# Editing a minibinder against a plant dehydratase

The target is very-long-chain (3R)-3-hydroxyacyl-CoA dehydratase from Pentapetalae.

Target sequence: MPPPSNLYLFGYNSLQAFGWAIAIFRILSNFISTGSFYGGYASAGDLICLLQSVAFLEVIHGAIGLVPSGVVLPLMQWGGRTHFLLAIVRQIDEVQELPAVFITFLAWSLSEVHCIYCALSRGVVYW

Starting binder sequence: MRSRSSRKSNFRRFIFVILDGLLHILALKQYRKKKNDDDDGDDDDDDEEIAIAVIALIIMILA

This is the structural model for those sequences.
């Protein structure tokens, strides 16, 4: 039977991948339907905020040694993305319509799903 | 094997931090253009910004 920590990491990463996949579906479906970059935040912004906020657990995983990621890089990644998302995009409606923001959301969502998929295909419970 | 896998994961995170910064800067640049009414008819700059953002997206996926 695998250790409980491996089961926890598998469950956490699977839920994250599922959530980011839903985000991909929402932002692409809205863009195709409306032709508007603004609808990306309206359709998936709250989900992305939730997923990114919960992702602080990845910093904790590195800090306690559950994964060999360290603390500095996960913290920098989490802090940069969260600050941009919660302090700028969420707070300023005009930013939500920008093409760079749509591409950022797409990039975050695809990279999270891709990294988790690649890790799981190699039998690794973290990336 | 463990050492190599961990080092590659940290490299990916480092690349993501750099690319996130680039995307943030592009978003701020686009926001400043939106606030300035004087930026009429400059389609080449908009195309460059979108192209750079798409390249960053591709690099994140490939890393």
């Amino acid at each position: 039977m695998p250790p409980p920590s491996n089961l926890y990491l598998f469950g956490y990463n699977s839920l994250q991948a599922f959530g980011w996949a839903i985000a991909i579906f929402r932002i692409l479906s809205n863009f195709i339907s409306t032709g508007s970059f603004y609808g990306g935040y309206a359709s998936a912004g709250d989900l992305i905020c939730l997923l990114q906020s919960v992702a602080f657990l990845e910093v904790i995983h590195g800090a306690i040694g559950l994964v060999p990621s360290g603390v500095v890089l996960p913290l920098m990644q989490w802090g940069g993305r969260t600050h941009f998302l919660l302090a700028i995009v969420r707070q300023i409606d005009e930013v939500q319509e920008l093409p760079a923001v749509f591409i950022t959301f797409l990039a975050w969502s695809l990279s999270e799903v891709h990294c988790i998929y690649c890790a799981l295909s190699r039998g690794v419970v973290y990336w | 094997m463990r050492s190599r896998s961990s080092r590659k994961s940290n490299f990916r995170r480092f690349i993501f931090v750099i690319l996130d910064g680039l995307l943030h800067i592009l978003a701020l640049k686009q926001y400043r253009k939106k606030k300035n009414d004087d930026d009429d008819g400059d389609d080449d700059d908009d195309d460059e910004e979108i192209a750079i953002a798409v390249i960053a997206l591709i690099i994140m996926i490939l890393a």

All structures and binding outcomes here are computed predictions, not experimental measurements.

## Design 1: R12S + Q30H + A53G

Problem: Do you expect R12S + Q30H + A53G to hold the target more firmly than the parent (the best design so far, here the starting binder)?

Solution: No, far less firmly, the prediction says. In the parent, Q30 on helix 1 lies against target L98 and A100 and hydrogen-bonds to the latter's backbone. Binder A53 on helix 2 touches target I103, while binder R12 has no steady partner. The edited binder cannot be placed reliably. Glycine may loosen helix 2, or histidine may miss the hydrogen bond.

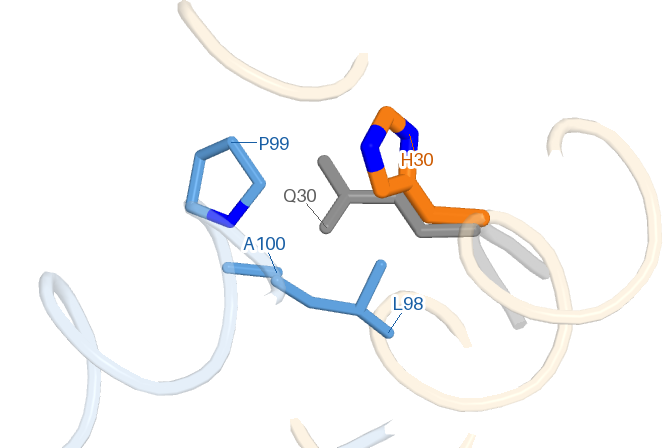
Q30H near target L98, P99 and A100, with the old side chain gray, the new one orange and target residues blue. Throughout, dashed lines are the polar contacts of just the one model drawn; the discussion ignores those that don't recur across predictions.

## Design 2: V17I + D20E + L23R

Problem: Is V17I + D20E + L23R an upgrade over the parent?

Solution: No, it is a large predicted downgrade. Along the parent's helix 1, V17 meets target M76 and Q77, and L23 meets target T104. Between them, D20 forms a salt bridge with target R81 and a hydrogen bond with target W108. No dependable complex emerges after the edits. Glutamate keeps the charge but may reach too far, and arginine may be unwelcome on a largely nonpolar surface.

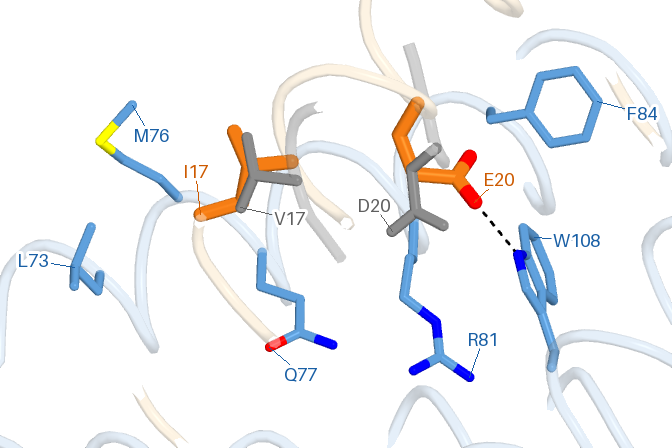
D20E and V17I among target L73, M76, Q77, R81, F84 and W108.

## Design 3: F14L + D20E + L57I

Problem: With F14L + D20E + L57I, would the complex be more or less stable?

Solution: Much less stable, as modelled. The parent rests F14 on target L73, and L57 on target I103, L106 and A107. The new contacts are too uncertain to read. D20E now appears in two poor designs, which casts suspicion on it, though reshaping either hydrophobic side chain could also hurt.

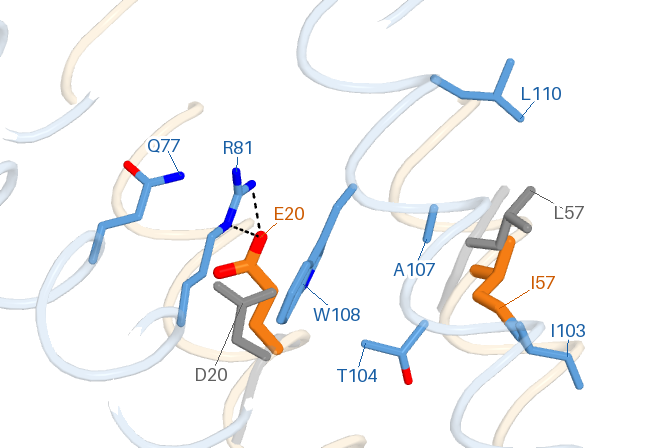
D20E and L57I with target residues including R81, I103, A107 and W108.

## Design 4: L26R + K34R + I50V

Problem: How does L26R + K34R + I50V stack up against the parent?

Solution: Far behind in predicted binding. Beforehand, binder L26 grazes target A100, binder K34 forms a salt bridge with target E97, and binder I50 touches target P99. Afterwards, the binder has no convincing placement. Added charge and reduced bulk near this patch might both cost something, but the cause is unresolved.

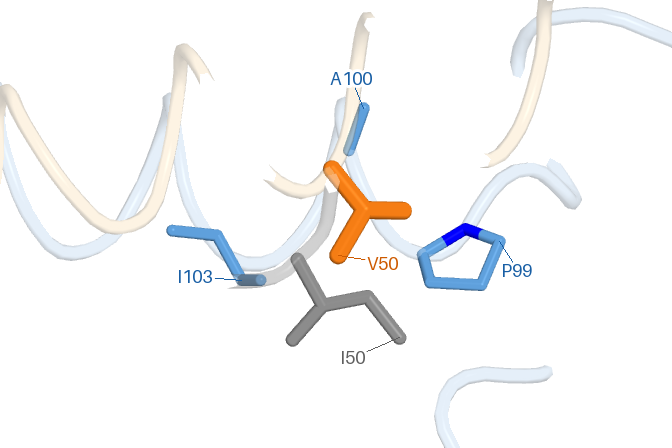
I50V beside target P99, A100 and I103.

## Design 5: F14W + Q30Y + V54W

Problem: Would you say F14W + Q30Y + V54W grips the target more firmly than the parent?

Solution: No, the computed grip is far weaker. Each edit adds bulk: at F14 beside target L73, at Q30 beside target L98 and A100, and at V54, which only brushes target I103. The rings may be too large, though the modelled arrangement is too doubtful to confirm it.

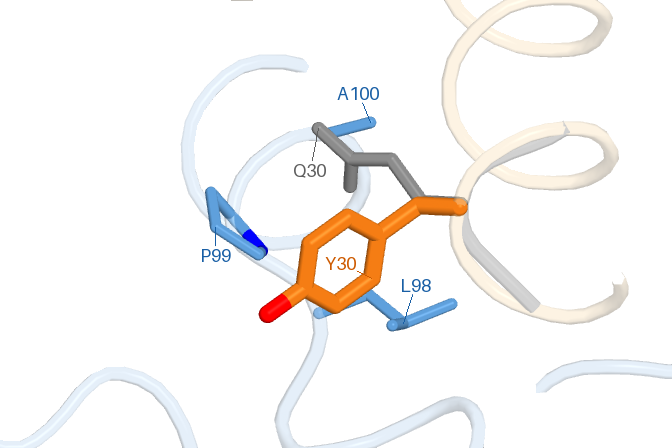
Q30Y, with the variant laid onto the parent's pose, near target L98, P99 and A100.

## Design 6: A27V + I61V

Problem: Does A27V + I61V upgrade the parent's binding?

Solution: Yes, it is a predicted upgrade. On helix 1, A27 touches only target F84, whereas valine also reaches target A100 and V101, plausibly filling a hydrophobic hollow. On helix 2, V61 still meets target L110 but lacks isoleucine's backbone hydrogen bond to target H114. Binder M60 also picks up target S111. A27V looks the likelier contributor but is not tested alone. Both edits carry forward.

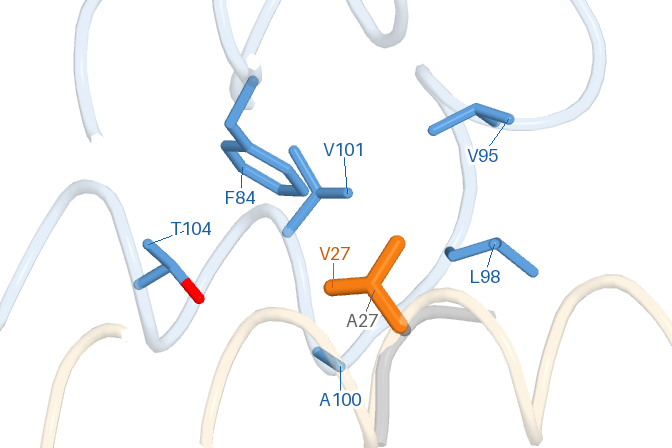
A27V among target F84, V95, L98, A100, V101 and T104.

## Design 7: F16Y + M60N

Problem: If F16Y + M60N goes into the binder, does the complex gain or lose stability?

Solution: It is predicted to lose a great deal. The parent's F16 lies against target Q77, S111 and C115, and its M60 against target A107 and S111. Both edits introduce polar groups that may be buried without partners, a guess that cannot be checked without a trustworthy pose.

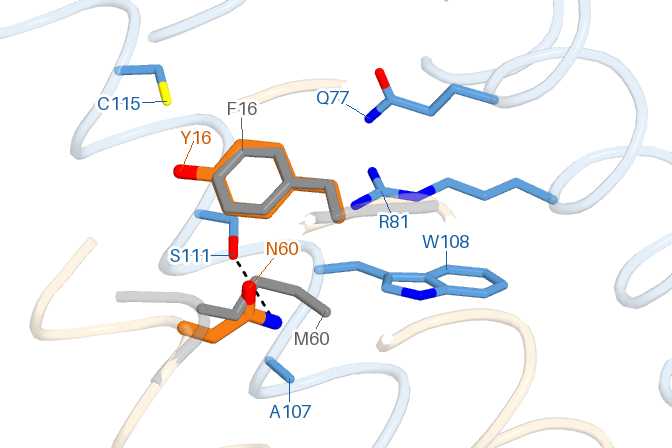
F16Y and M60N near target Q77, R81, A107, W108, S111 and C115.

## Design 8: F16H + H24Y + K34R

Problem: Where does F16H + H24Y + K34R stand relative to the parent?

Solution: Ahead in computed binding. Binder H16 trades phenylalanine's packing for a hydrogen bond to target R81. Where binder H24 touches only target F84, tyrosine also covers target H83 and I88 and hydrogen-bonds to that histidine. Binder R34 leans on target L98, giving up the salt bridge to target E97. Elsewhere, binder R12 bonds to the backbone of target S111, and binder I50 reaches target F37. The polar rings may help because they find partners. All three edits join the parent.

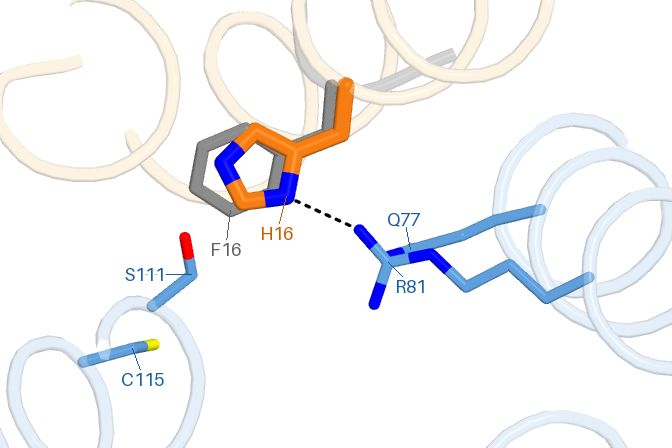
F16H beside target Q77, R81, S111 and C115.

## Design 9: Y24Q + L57M

Problem: In your view, does Y24Q + L57M leave the target more firmly bound?

Solution: No, about as firmly, by prediction. Binder Q24 keeps target F84 but loses target H83 and I88. Binder M57 keeps target I103, L106 and A107 but loses target L110. The hydrogen bonds from binder R12 and H16 also vanish. These losses do not explain a level result, and the parent stays.

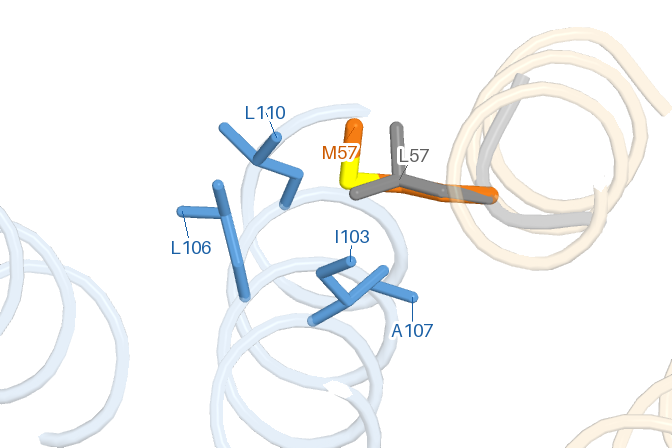
L57M against target I103, L106, A107 and L110.

## Design 10: H16I + L23F + M60I

Problem: Is H16I + L23F + M60I a step up from the parent?

Solution: No, predicted binding steps down. Binder I16 touches target Q77 but cannot hydrogen-bond to target R81. Binder F23 extends from target T104 to A107, while I60 shifts from target A107 to S111. Binder R13 also loses its salt bridge to target E58. The lost polar links may outweigh the added packing.

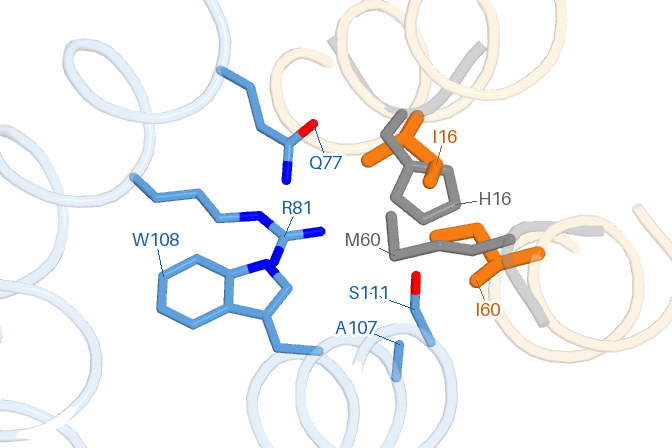
M60I and H16I with target Q77, R81, A107, W108 and S111.

## Design 11: Y31H + V54L

Problem: Would Y31H + V54L make the complex more or less stable?

Solution: About equally stable in the model. Binder Y31 spans target I92, E94 and V95, and the smaller histidine keeps only the last. Binder L54 settles against target I103, which valine merely skims. Loss and gain may cancel, and neither edit is kept.

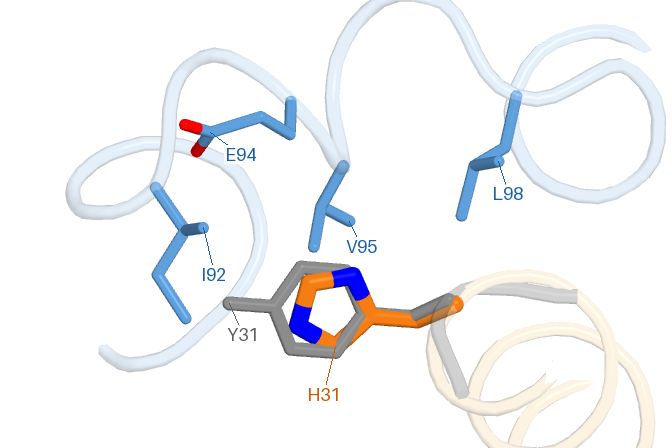
Y31H near target I92, E94, V95 and L98.

## Design 12: N10W + L26F

Problem: How does N10W + L26F compare with the parent?

Solution: Its predicted binding falls far behind. The rings find no new partners: binder W10 still meets target L73, and F26 hardly reaches target A100. Binder M60 gains target S111, but binder S6 leaves target P68, and binder R12 and H16 lose their hydrogen bonds. The added bulk may nudge helix 1 out of position.

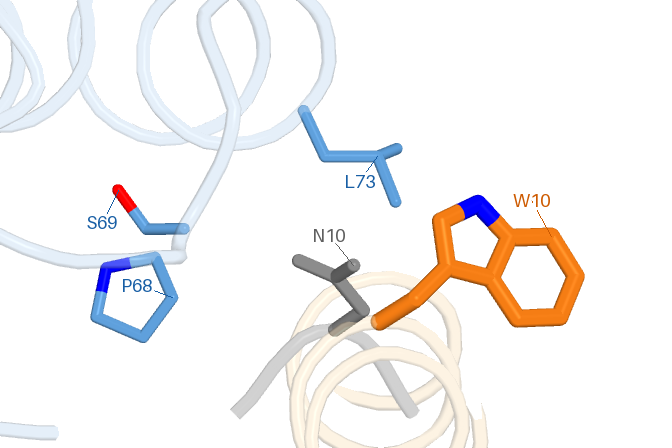
N10W beside target P68, S69 and L73.

## Design 13: R2H + D37G + D44E

Problem: What is your guess: does R2H + D37G + D44E bind more firmly than the parent?

Solution: Yes, more firmly, as computed. Binder positions 2 and 44 lie in loops and 37 in helix 1. None has a lasting target contact before or after, so contacts do not explain the gain. All three edits carry forward.

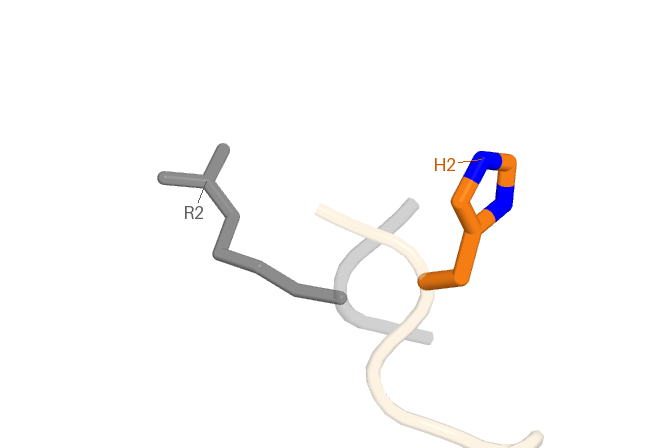
R2H, with no target residue close enough to be drawn.

## Design 14: H16S + D20W + D38K

Problem: Does H16S + D20W + D38K count as an upgrade?

Solution: No, it is a steep predicted downgrade. The parent's H16 and D20 both engage target R81, while its D38 has no regular partner. Tryptophan removes the charge needed for the salt bridge, and serine may be too short to bond. With the binder's position unresolved, this remains inference.

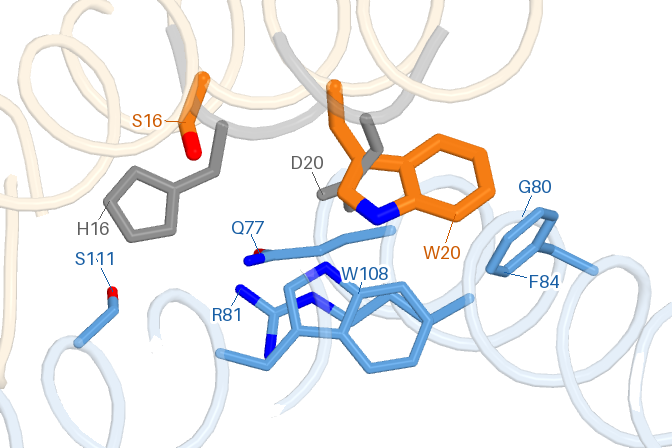
D20W and H16S among target Q77, G80, R81, F84, W108 and S111.

## Design 15: S6G + H16M + V27A

Problem: Is the complex more or less stable with S6G + H16M + V27A?

Solution: Less stable, according to the prediction. Binder A27 retains target F84 but lets go of target A100 and V101. Binder M16 only grazes target Q77, R81 and S111, without histidine's hydrogen bond. Binder loop position 6 has no steady contact either way. This fits a benefit from V27 and H16 without separating them.

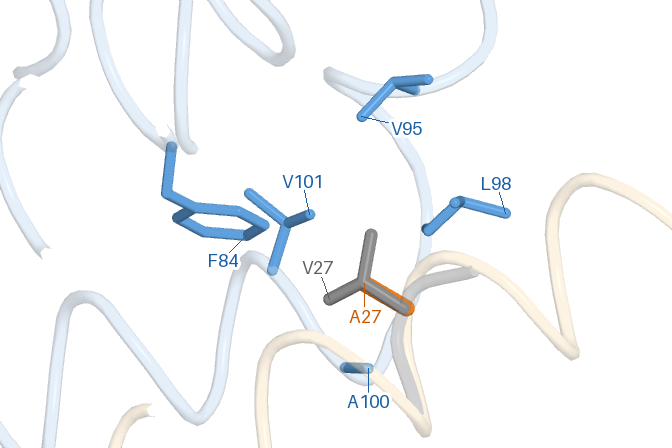
V27A near target F84, V95, L98, A100 and V101.

## Design 16: Y31L + D46M + V61L

Problem: How does Y31L + D46M + V61L measure up to the parent?

Solution: It trails in modelled binding. Binder L31 keeps target V95 but loses target I92 and E94, and L61 keeps target L110 but loses the parent's packing against target H114. In the binder's loop, M46 reaches target P99, which binder Q30 no longer touches. The new contact apparently fails to repay the losses.

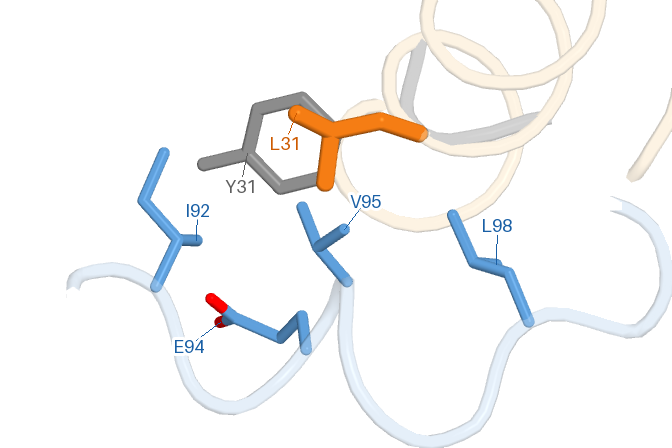
Y31L beside target I92, E94, V95 and L98.

## Design 17: D20T + V27F

Problem: Do you think D20T + V27F holds the target more firmly than the parent?

Solution: No, far less firmly, by prediction. Binder T20 still hydrogen-bonds to target W108 but loses the salt bridge to target R81. Binder F27 adds target I88, V95 and L98, and binder R34 pairs with target E97. However, binder Y24 loses target H83, and binder Y31 loses target I92. The missing charge, crowding by the ring, or both may outweigh the gains.

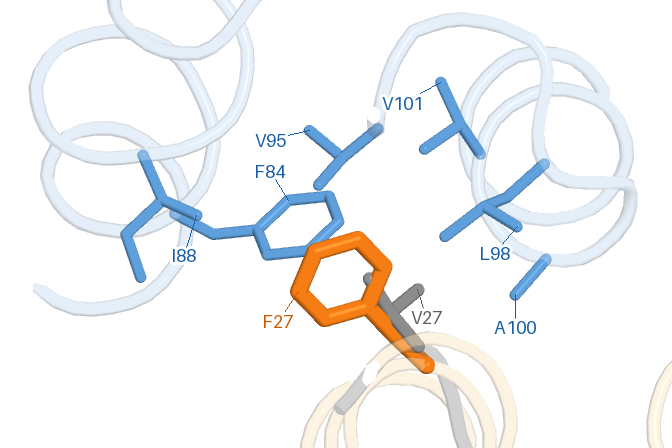
V27F among target F84, I88, V95, L98, A100 and V101.

## The resulting binder

Design 13 is best overall, with predicted binding far better than the start. It carries R2H + F16H + H24Y + A27V + K34R + D37G + D44E + I61V.

Final sequence: MHSRSSRKSNFRRFIHVILDGLLYILVLKQYRKRKNGDDDGDDEDDDEEIAIAVIALIIMVLA

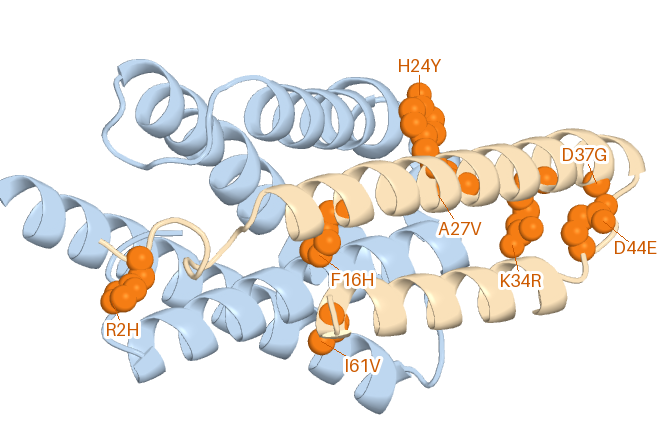
The whole final complex, with the target pale blue, the binder pale orange and side chains that differ from the start as orange spheres.

## What this target wants

The predictions favor a polar cluster on binder helix 1: D20 paired with target R81 and W108, H16 bonded to target R81, and R13 engaging target E58 and Q77. Nearby, binder N10, F14 and V17 cover target L73, M76 and Q77.

Further along, they favor a modest hydrophobic side chain, valine, at binder position 27 against target F84, A100 and V101, with binder Q30 bonding to the target backbone. Binder Y24 and Y31 pack broadly, though designs carrying Y24Q or Y31H stay level. On helix 2, nonpolar I50, A53, L57, M60 and V61 follow the target surface from P99 to H114.

The predictions disfavor every tested design that replaces binder D20 or Q30, makes H16 nonpolar, or enlarges L26. Because edits always come in groups, these are leads rather than single-residue rules.